Designing a minibinder against a dirigent protein

The target is a dirigent protein from Mesangiospermae: MAPFKTSFTILAAFFSLTFLTTIKSETLFARELSAPDQFGLKTEKMTHLRFYLHDIVTAQHPTAVPVAQAATTNTSSTSFGLVLVIDDPLTVGPDLNSTLVGRAQGMFVMSSQSEVSLTMMMNLVFTEGAYKGSTLSVLAQNLVLKNPRELAIVGGTGVFRFARGYIQLRTHTINMTTLNAIVKYDAYALHY

The starting minibinder is: MKDLRKMTYDELLAEYFSSLKEYWAIERRDGPDGPELDRARKQMLLAGRLAQLKADPDAKVNN

A model of the two together, with the target as the first chain:
Amino acid sequence: MAPFKTSFTILAAFFSLTFLTTIKSETLFARELSAPDQFGLKTEKMTHLRFYLHDIVTAQHPTAVPVAQAATTNTSSTSFGLVLVIDDPLTVGPDLNSTLVGRAQGMFVMSSQSEVSLTMMMNLVFTEGAYKGSTLSVLAQNLVLKNPRELAIVGGTGVFRFARGYIQLRTHTINMTTLNAIVKYDAYALHY
Amino acid sequence: MKDLRKMTYDELLAEYFSSLKEYWAIERRDGPDGPELDRARKQMLLAGRLAQLKADPDAKVNN
């Protein structure tokens, strides 16, 4: 004769495990997670990143290339419909031969019929240092006739998962012989 | 002849985008090389850099 108390306890534990397994199977596309701190959602921190973007026009291939336009872009006073692709190096200091930390990669879209307005869609891709392999995602309106000083950080990857924040820009140096320019970026990322 | 140095920020930005459209039209027509393309590229770049100086007047200017 098997002990009923011991058998019932084993059956209850087995039933609970089977029930959890069945629930997971029935929701293969999605499930709600009950412990968000297990996924790195602990105390938020603010990270300040300072780096320098180089707009290098002396290279054989420019770092900003127009790739598409609408049939009406050439007659638009706001260049509406123009799309450019960008790929710019980011360095620790203003000198180009200082340490490379990453690249700014993405596209700029002339996105208003009534104003000269740019939608900036780019990733800051970190290739060196403590943030190597991580990215910050930028989606920003730029009223280019107003020359904005602030871009929105709307996400990130790696150490910047769930990031949000802002970037302040200012021109650091313009070389009037080469026409190369250096832009200082101060990024403030809130993440875990 | 346009004197870009006398232009306002808004005029320089308009000149930048006008020159960019001209640059792309010439490149599509003539390919990646040529004196007309080089002139359009230089006009575009100069207008852009002067606009950046207007927007950030404390920027360092090297020659």

Every structure and binding outcome described here is predicted, and none has been measured.

What happens with K to W at position 21 and N to T at position 63? The pair ranks far worse than the starting design, which stays the reference, the best design so far. Binder K21 lies against target T73 and N74 and hydrogen bonds to the S76 backbone, while binder N63 only grazes the target. Losing the lysine may matter more, but the substitutions are not tested separately.

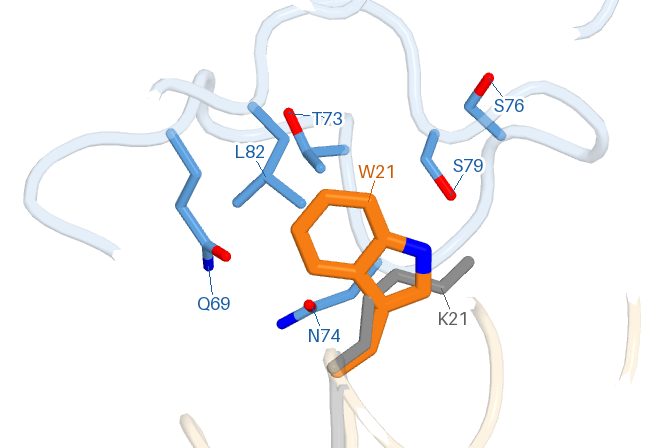
K to W at position 21, overlaid on the earlier pose near target T73, N74 and S76, with the old side chain gray, the new one orange and target residues blue. In every panel, a dashed line is a polar contact in that particular model; the text counts only contacts that most of the models share.

How does L to G at position 45 fare? It is a predicted loss. This leucine in the second helix rests on target V57 and L179. Glycine probably gives up that hydrophobic contact and may also loosen the helix.

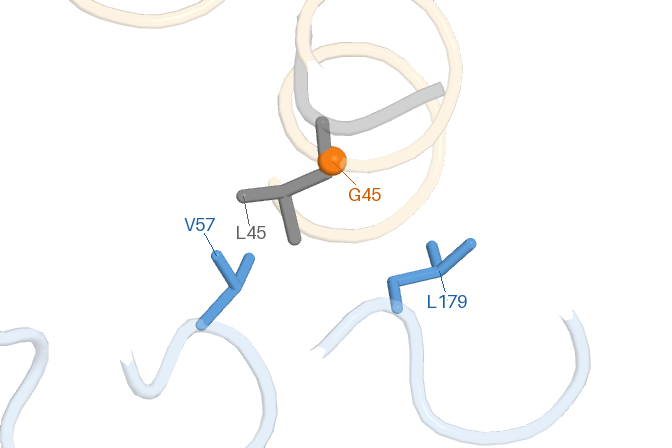
L to G at position 45, beside target V57 and L179.

What about D to T at position 56? It is expected to hurt badly. From a binder loop, D56 forms a salt bridge with target R149 and hydrogen bonds with T171. Threonine has no negative charge, which may be why no reliable bound arrangement emerges.

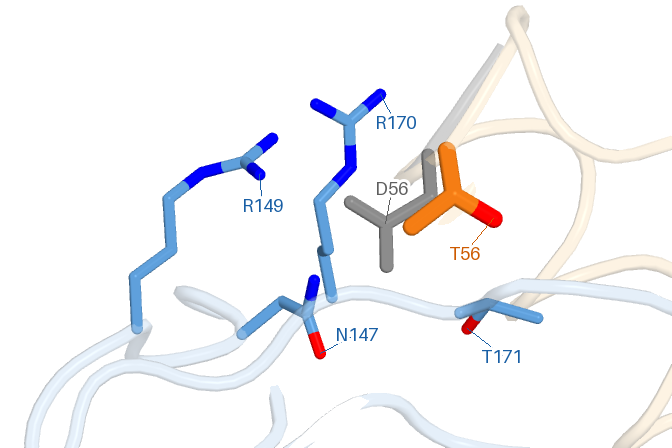
D to T at position 56, overlaid on the earlier pose near target R149, R170 and T171.

Does V to I at position 61 make a difference? The ranking hardly moves, and valine stays. Either residue in the binder's strand only brushes target I174 and M176, so the extra carbon seems to add little.

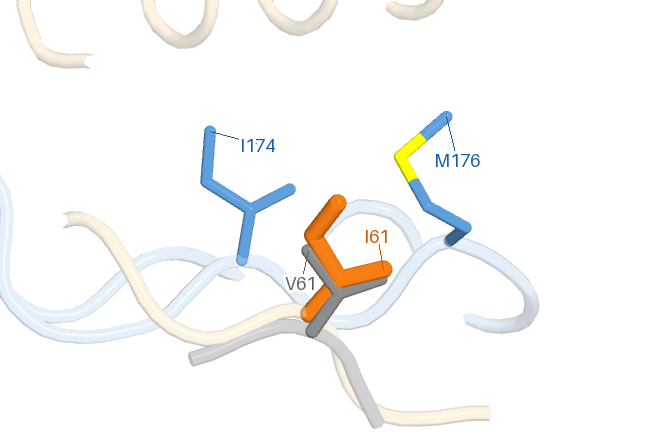
V to I at position 61, beside target I174 and M176.

What comes of W to L at position 24 with R to S at position 49? The predicted loss is large. Binder W24 covers target residues P66 through Q69 and L82, while binder R49 forms a salt bridge with target D55 and lies along I174, L179 and A181. Both replacements are smaller, and either could be responsible.

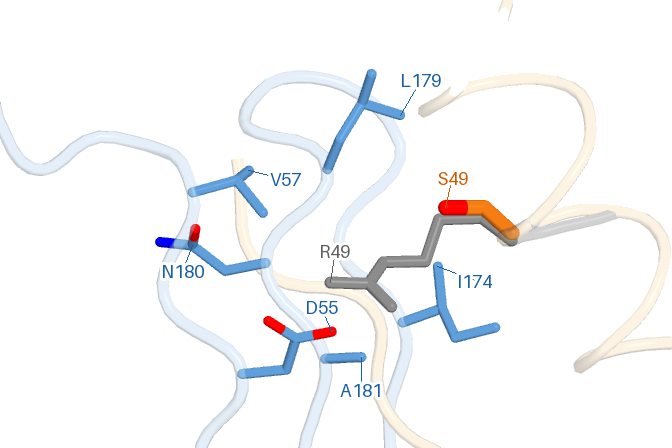
R to S at position 49, overlaid on the earlier pose near target D55, I174 and L179.

How does Q to V at position 52 compare? It ranks worse. Binder Q52 sits against target I174, and valine, shorter and less suited to a helix, may not preserve that fit.

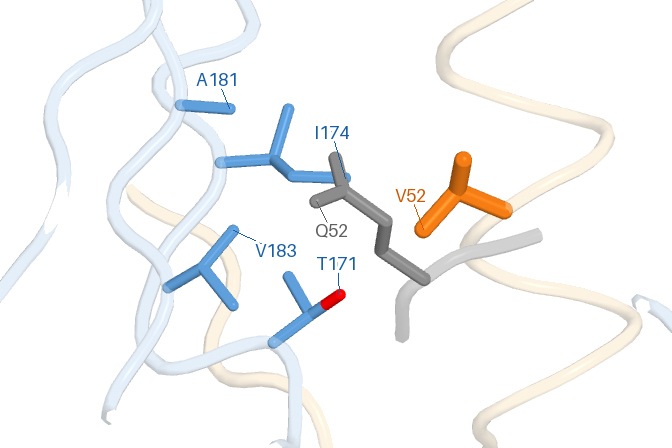
Q to V at position 52, near target T171 and I174.

And Q to R at position 52, together with R to V at position 41? This trial ranks far worse. Valine cannot make the side-chain hydrogen bond from binder R41 to the target V57 backbone, and arginine brings bulk and charge beside target I174. Their separate effects are unknown.

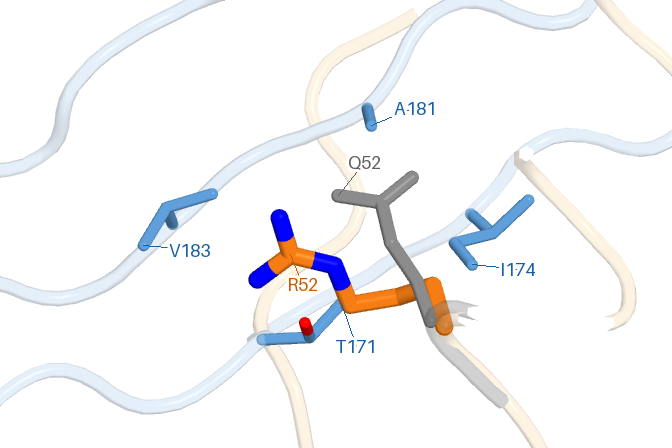
Q to R at position 52, overlaid on the earlier pose near target T171 and I174.

What does F to R at position 17 do? It ranks better and becomes the reference. In the first helix, phenylalanine contacts target M110 and V116, whereas arginine hydrogen bonds to target S77 and the S114 backbone. The binder appears to resettle around this polar anchor: its Y16 now meets target V116 and L145, though its K21 loses the bond to target S76.

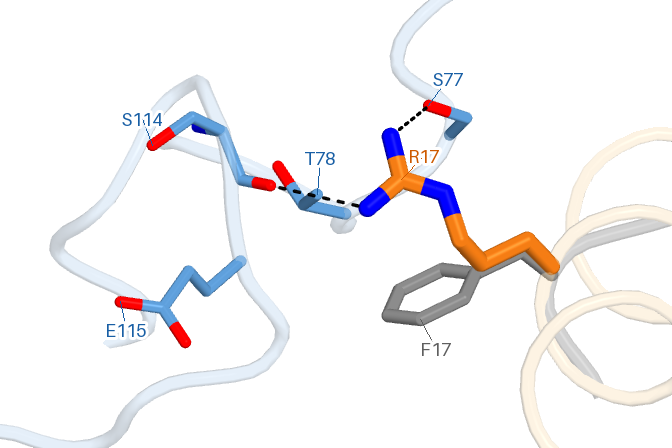
F to R at position 17, with the old binder overlaid on the new pose near target S77 and S114.

Where does Y to H at position 9 lead? It brings a predicted gain and is carried forward. Both rings hydrogen bond to the target L145 backbone, but histidine also contacts K146. The smaller ring may allow a closer fit, as binder A51 now reaches target L145 too.

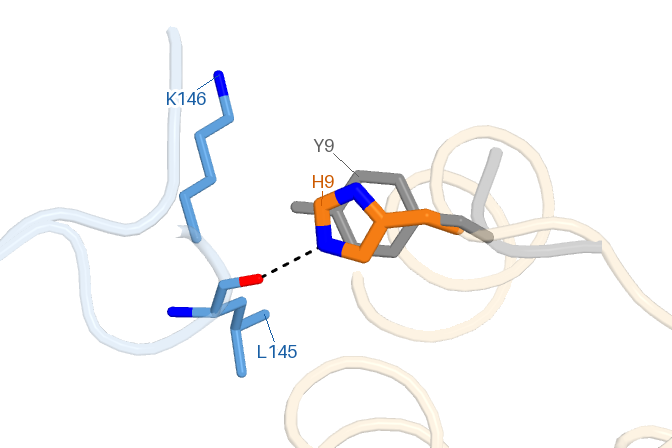
Y to H at position 9, beside target L145 and K146.

What follows from D to S at position 30? The design ranks about the same, so the reference stands. Neither residue keeps a steady hold on the target, which probably explains the indifference.

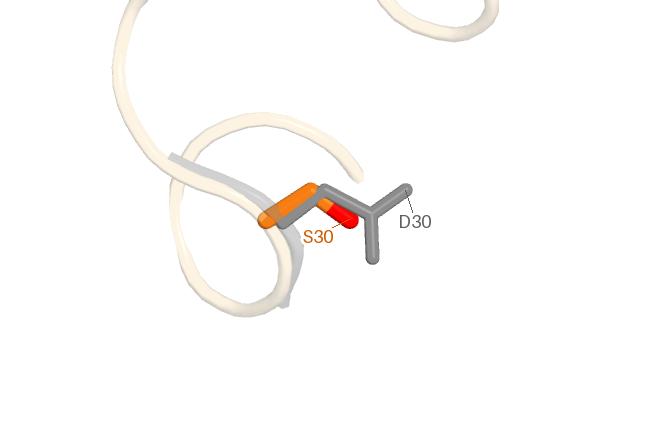
D to S at position 30, with no target residue close enough to draw.

How about Y to M at position 16? The outcome is essentially level, and tyrosine is retained. Methionine keeps the contact with target L145 but gives up V116, suggesting that the aromatic ring is dispensable here.

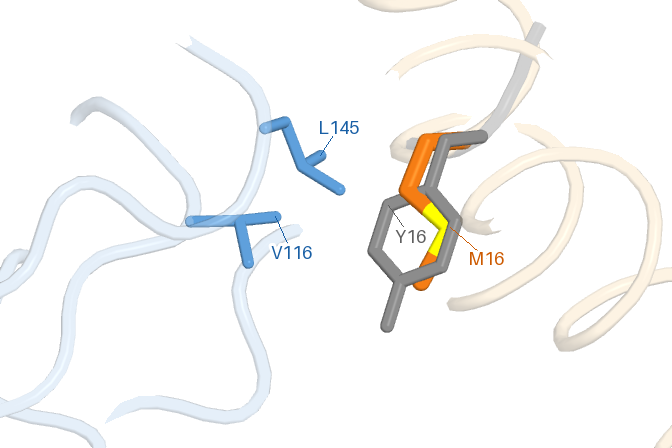
Y to M at position 16, beside target V116 and L145.

Does L to V at position 13 change the ranking? Not appreciably, so leucine remains. Both residues touch target L145, and a shorter hydrophobic side chain seems sufficient.

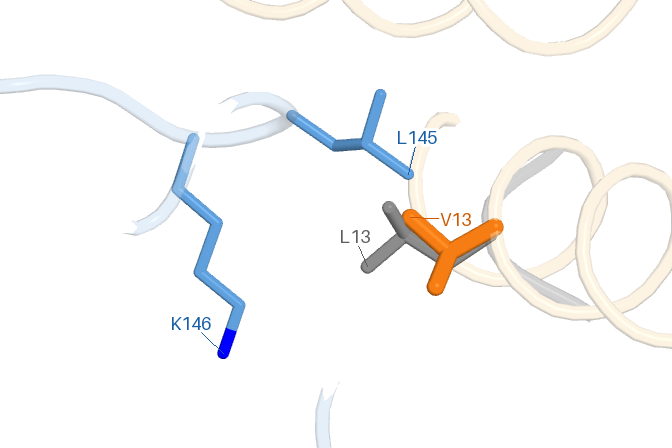
L to V at position 13, near target L145 and K146.

What is the effect of A to Y at position 51? It is expected to hurt greatly. Tyrosine contacts target L145 as alanine does, but binder H9 loses its hold on target L145 and K146, and binder R17 loses its hydrogen bond to target S77. The large ring probably crowds these anchors out of place.

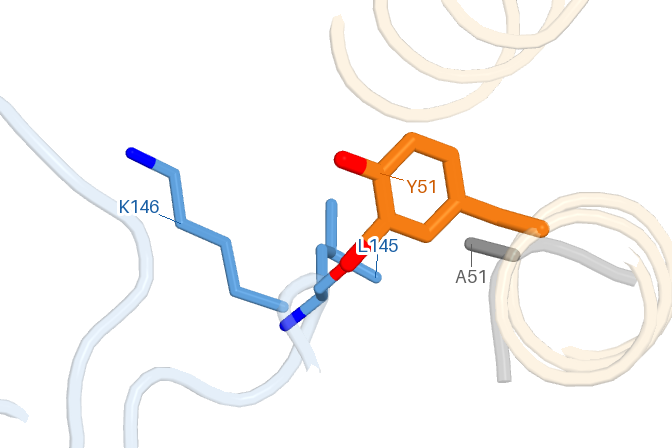
A to Y at position 51, near target L145 and K146.

How do R to W at position 28 and Q to V at position 52 fare together? They rank far worse. In the current reference, binder R28 hydrogen bonds to the target N74 backbone, and binder Q52 to the target V144 backbone. Both bonds are plausibly lost. This valine hurts on its own in the starting design, but its share here is unknown.

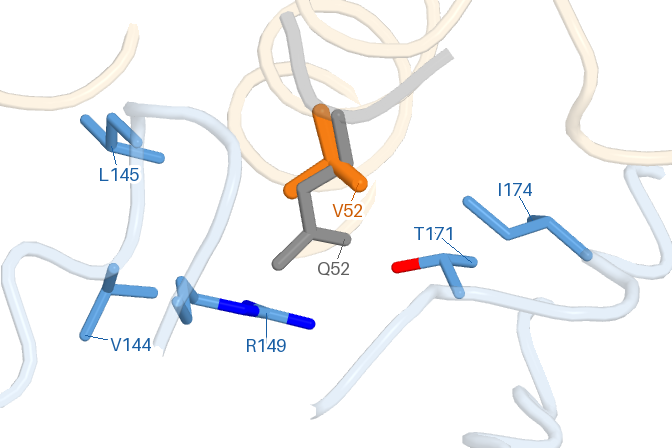
Q to V at position 52, near target V144 and L145.

What about L to V at position 46? Neither gain nor loss is predicted, and the reference is unchanged. Valine apparently reaches target L179 well enough to stand in for leucine.

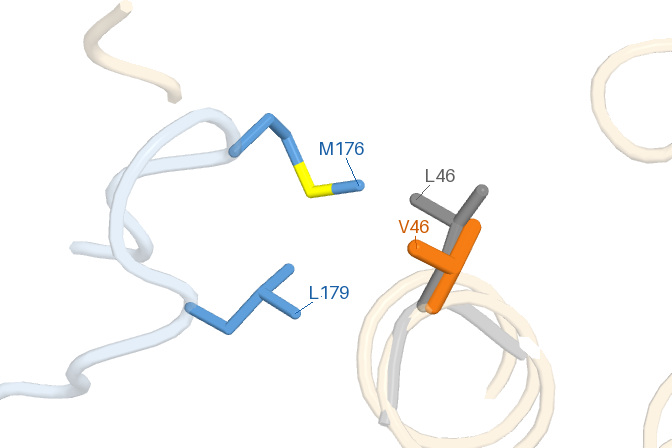
L to V at position 46, near target M176 and L179.

How does Q to H at position 52 turn out? It is a predicted loss. Histidine keeps the bond to the target V144 backbone and adds others to K146, N147 and T171. However, binder H9 lets go of target L145 and K146, and binder R17 no longer bonds to target S77. These losses elsewhere may outweigh the local additions.

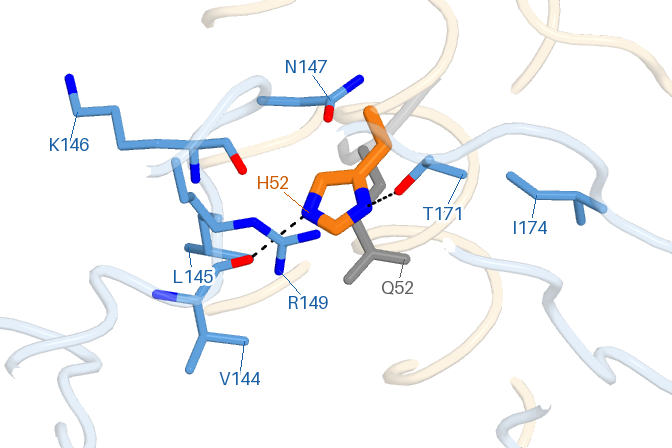
Q to H at position 52, among target V144, K146, N147 and T171.

What happens with L to T at position 20 and E to Y at position 27? The pair ranks better, and both enter the reference. Binder L20 touches target S77, T78 and S79, while threonine touches only S77. Binder R17 now reaches target T78, and binder W24 reaches target Q69 and S79, so the smaller residue may make room for its neighbors. Position 27 merely trades a glancing contact with target N74 for one with Q69. Still, neither substitution can be credited alone.

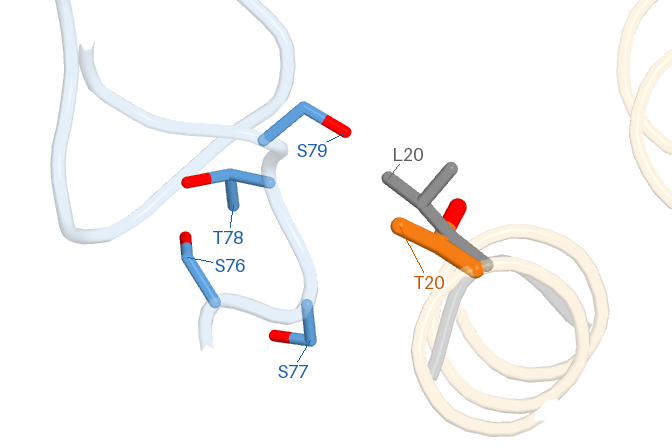
L to T at position 20, beside target S77, T78 and S79.

And R to K at position 17? It ranks about level, so arginine stays. Lysine loses the target T78 contact and the S77 hydrogen bond, yet still touches S77 and bonds to the S114 backbone, which seems to be enough.

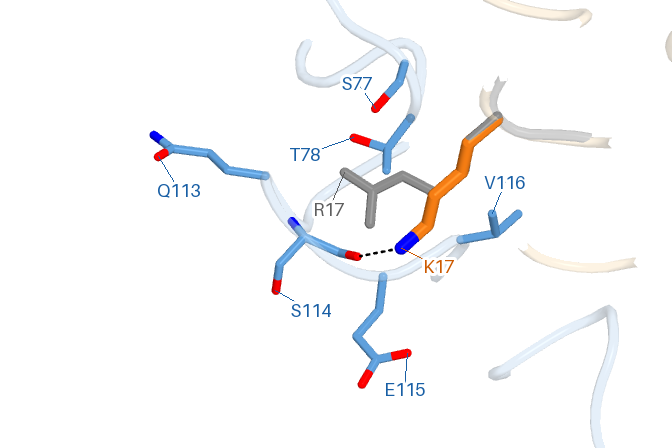
R to K at position 17, near target S77, T78 and S114.

The best design overall carries H9, R17, T20 and Y27, has a confidently predicted interface and ranks far better than the start: MKDLRKMTHDELLAEYRSSTKEYWAIYRRDGPDGPELDRARKQMLLAGRLAQLKADPDAKVNN

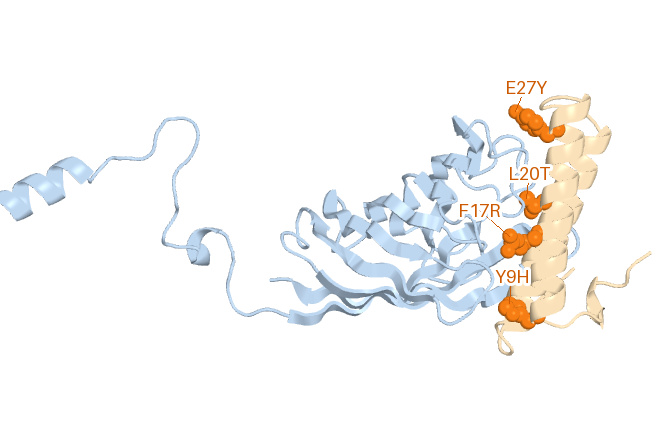
The final complex, with the target pale blue, the binder pale orange and side chains that differ from the start as orange spheres.

What, then, does this target want from a binder? On the binder's first helix, the predictions favor histidine at position 9 and a long, positively charged hydrogen bond donor at 17, along with threonine at 20 and tyrosine at 27 as a pair. On the second, they favor leucine at 45, a small residue at 51 and glutamine at 52. Binder positions 13, 16, 46 and 61 tolerate the hydrophobic alternatives tried.

The modelled interface also uses binder K21, W24 and R28 along the target's loop, and salt bridges from binder R49 to target D55 and from binder D56 to target R170, though of these only D56 is tested alone. Binder K60 and N62 add backbone pairing with target H172, I174 and M176. The predictions argue against stripping the side chain from position 45, replacing the acid at 56 with threonine, or placing rings at 51 or 52, where they appear to disturb the first helix's anchors.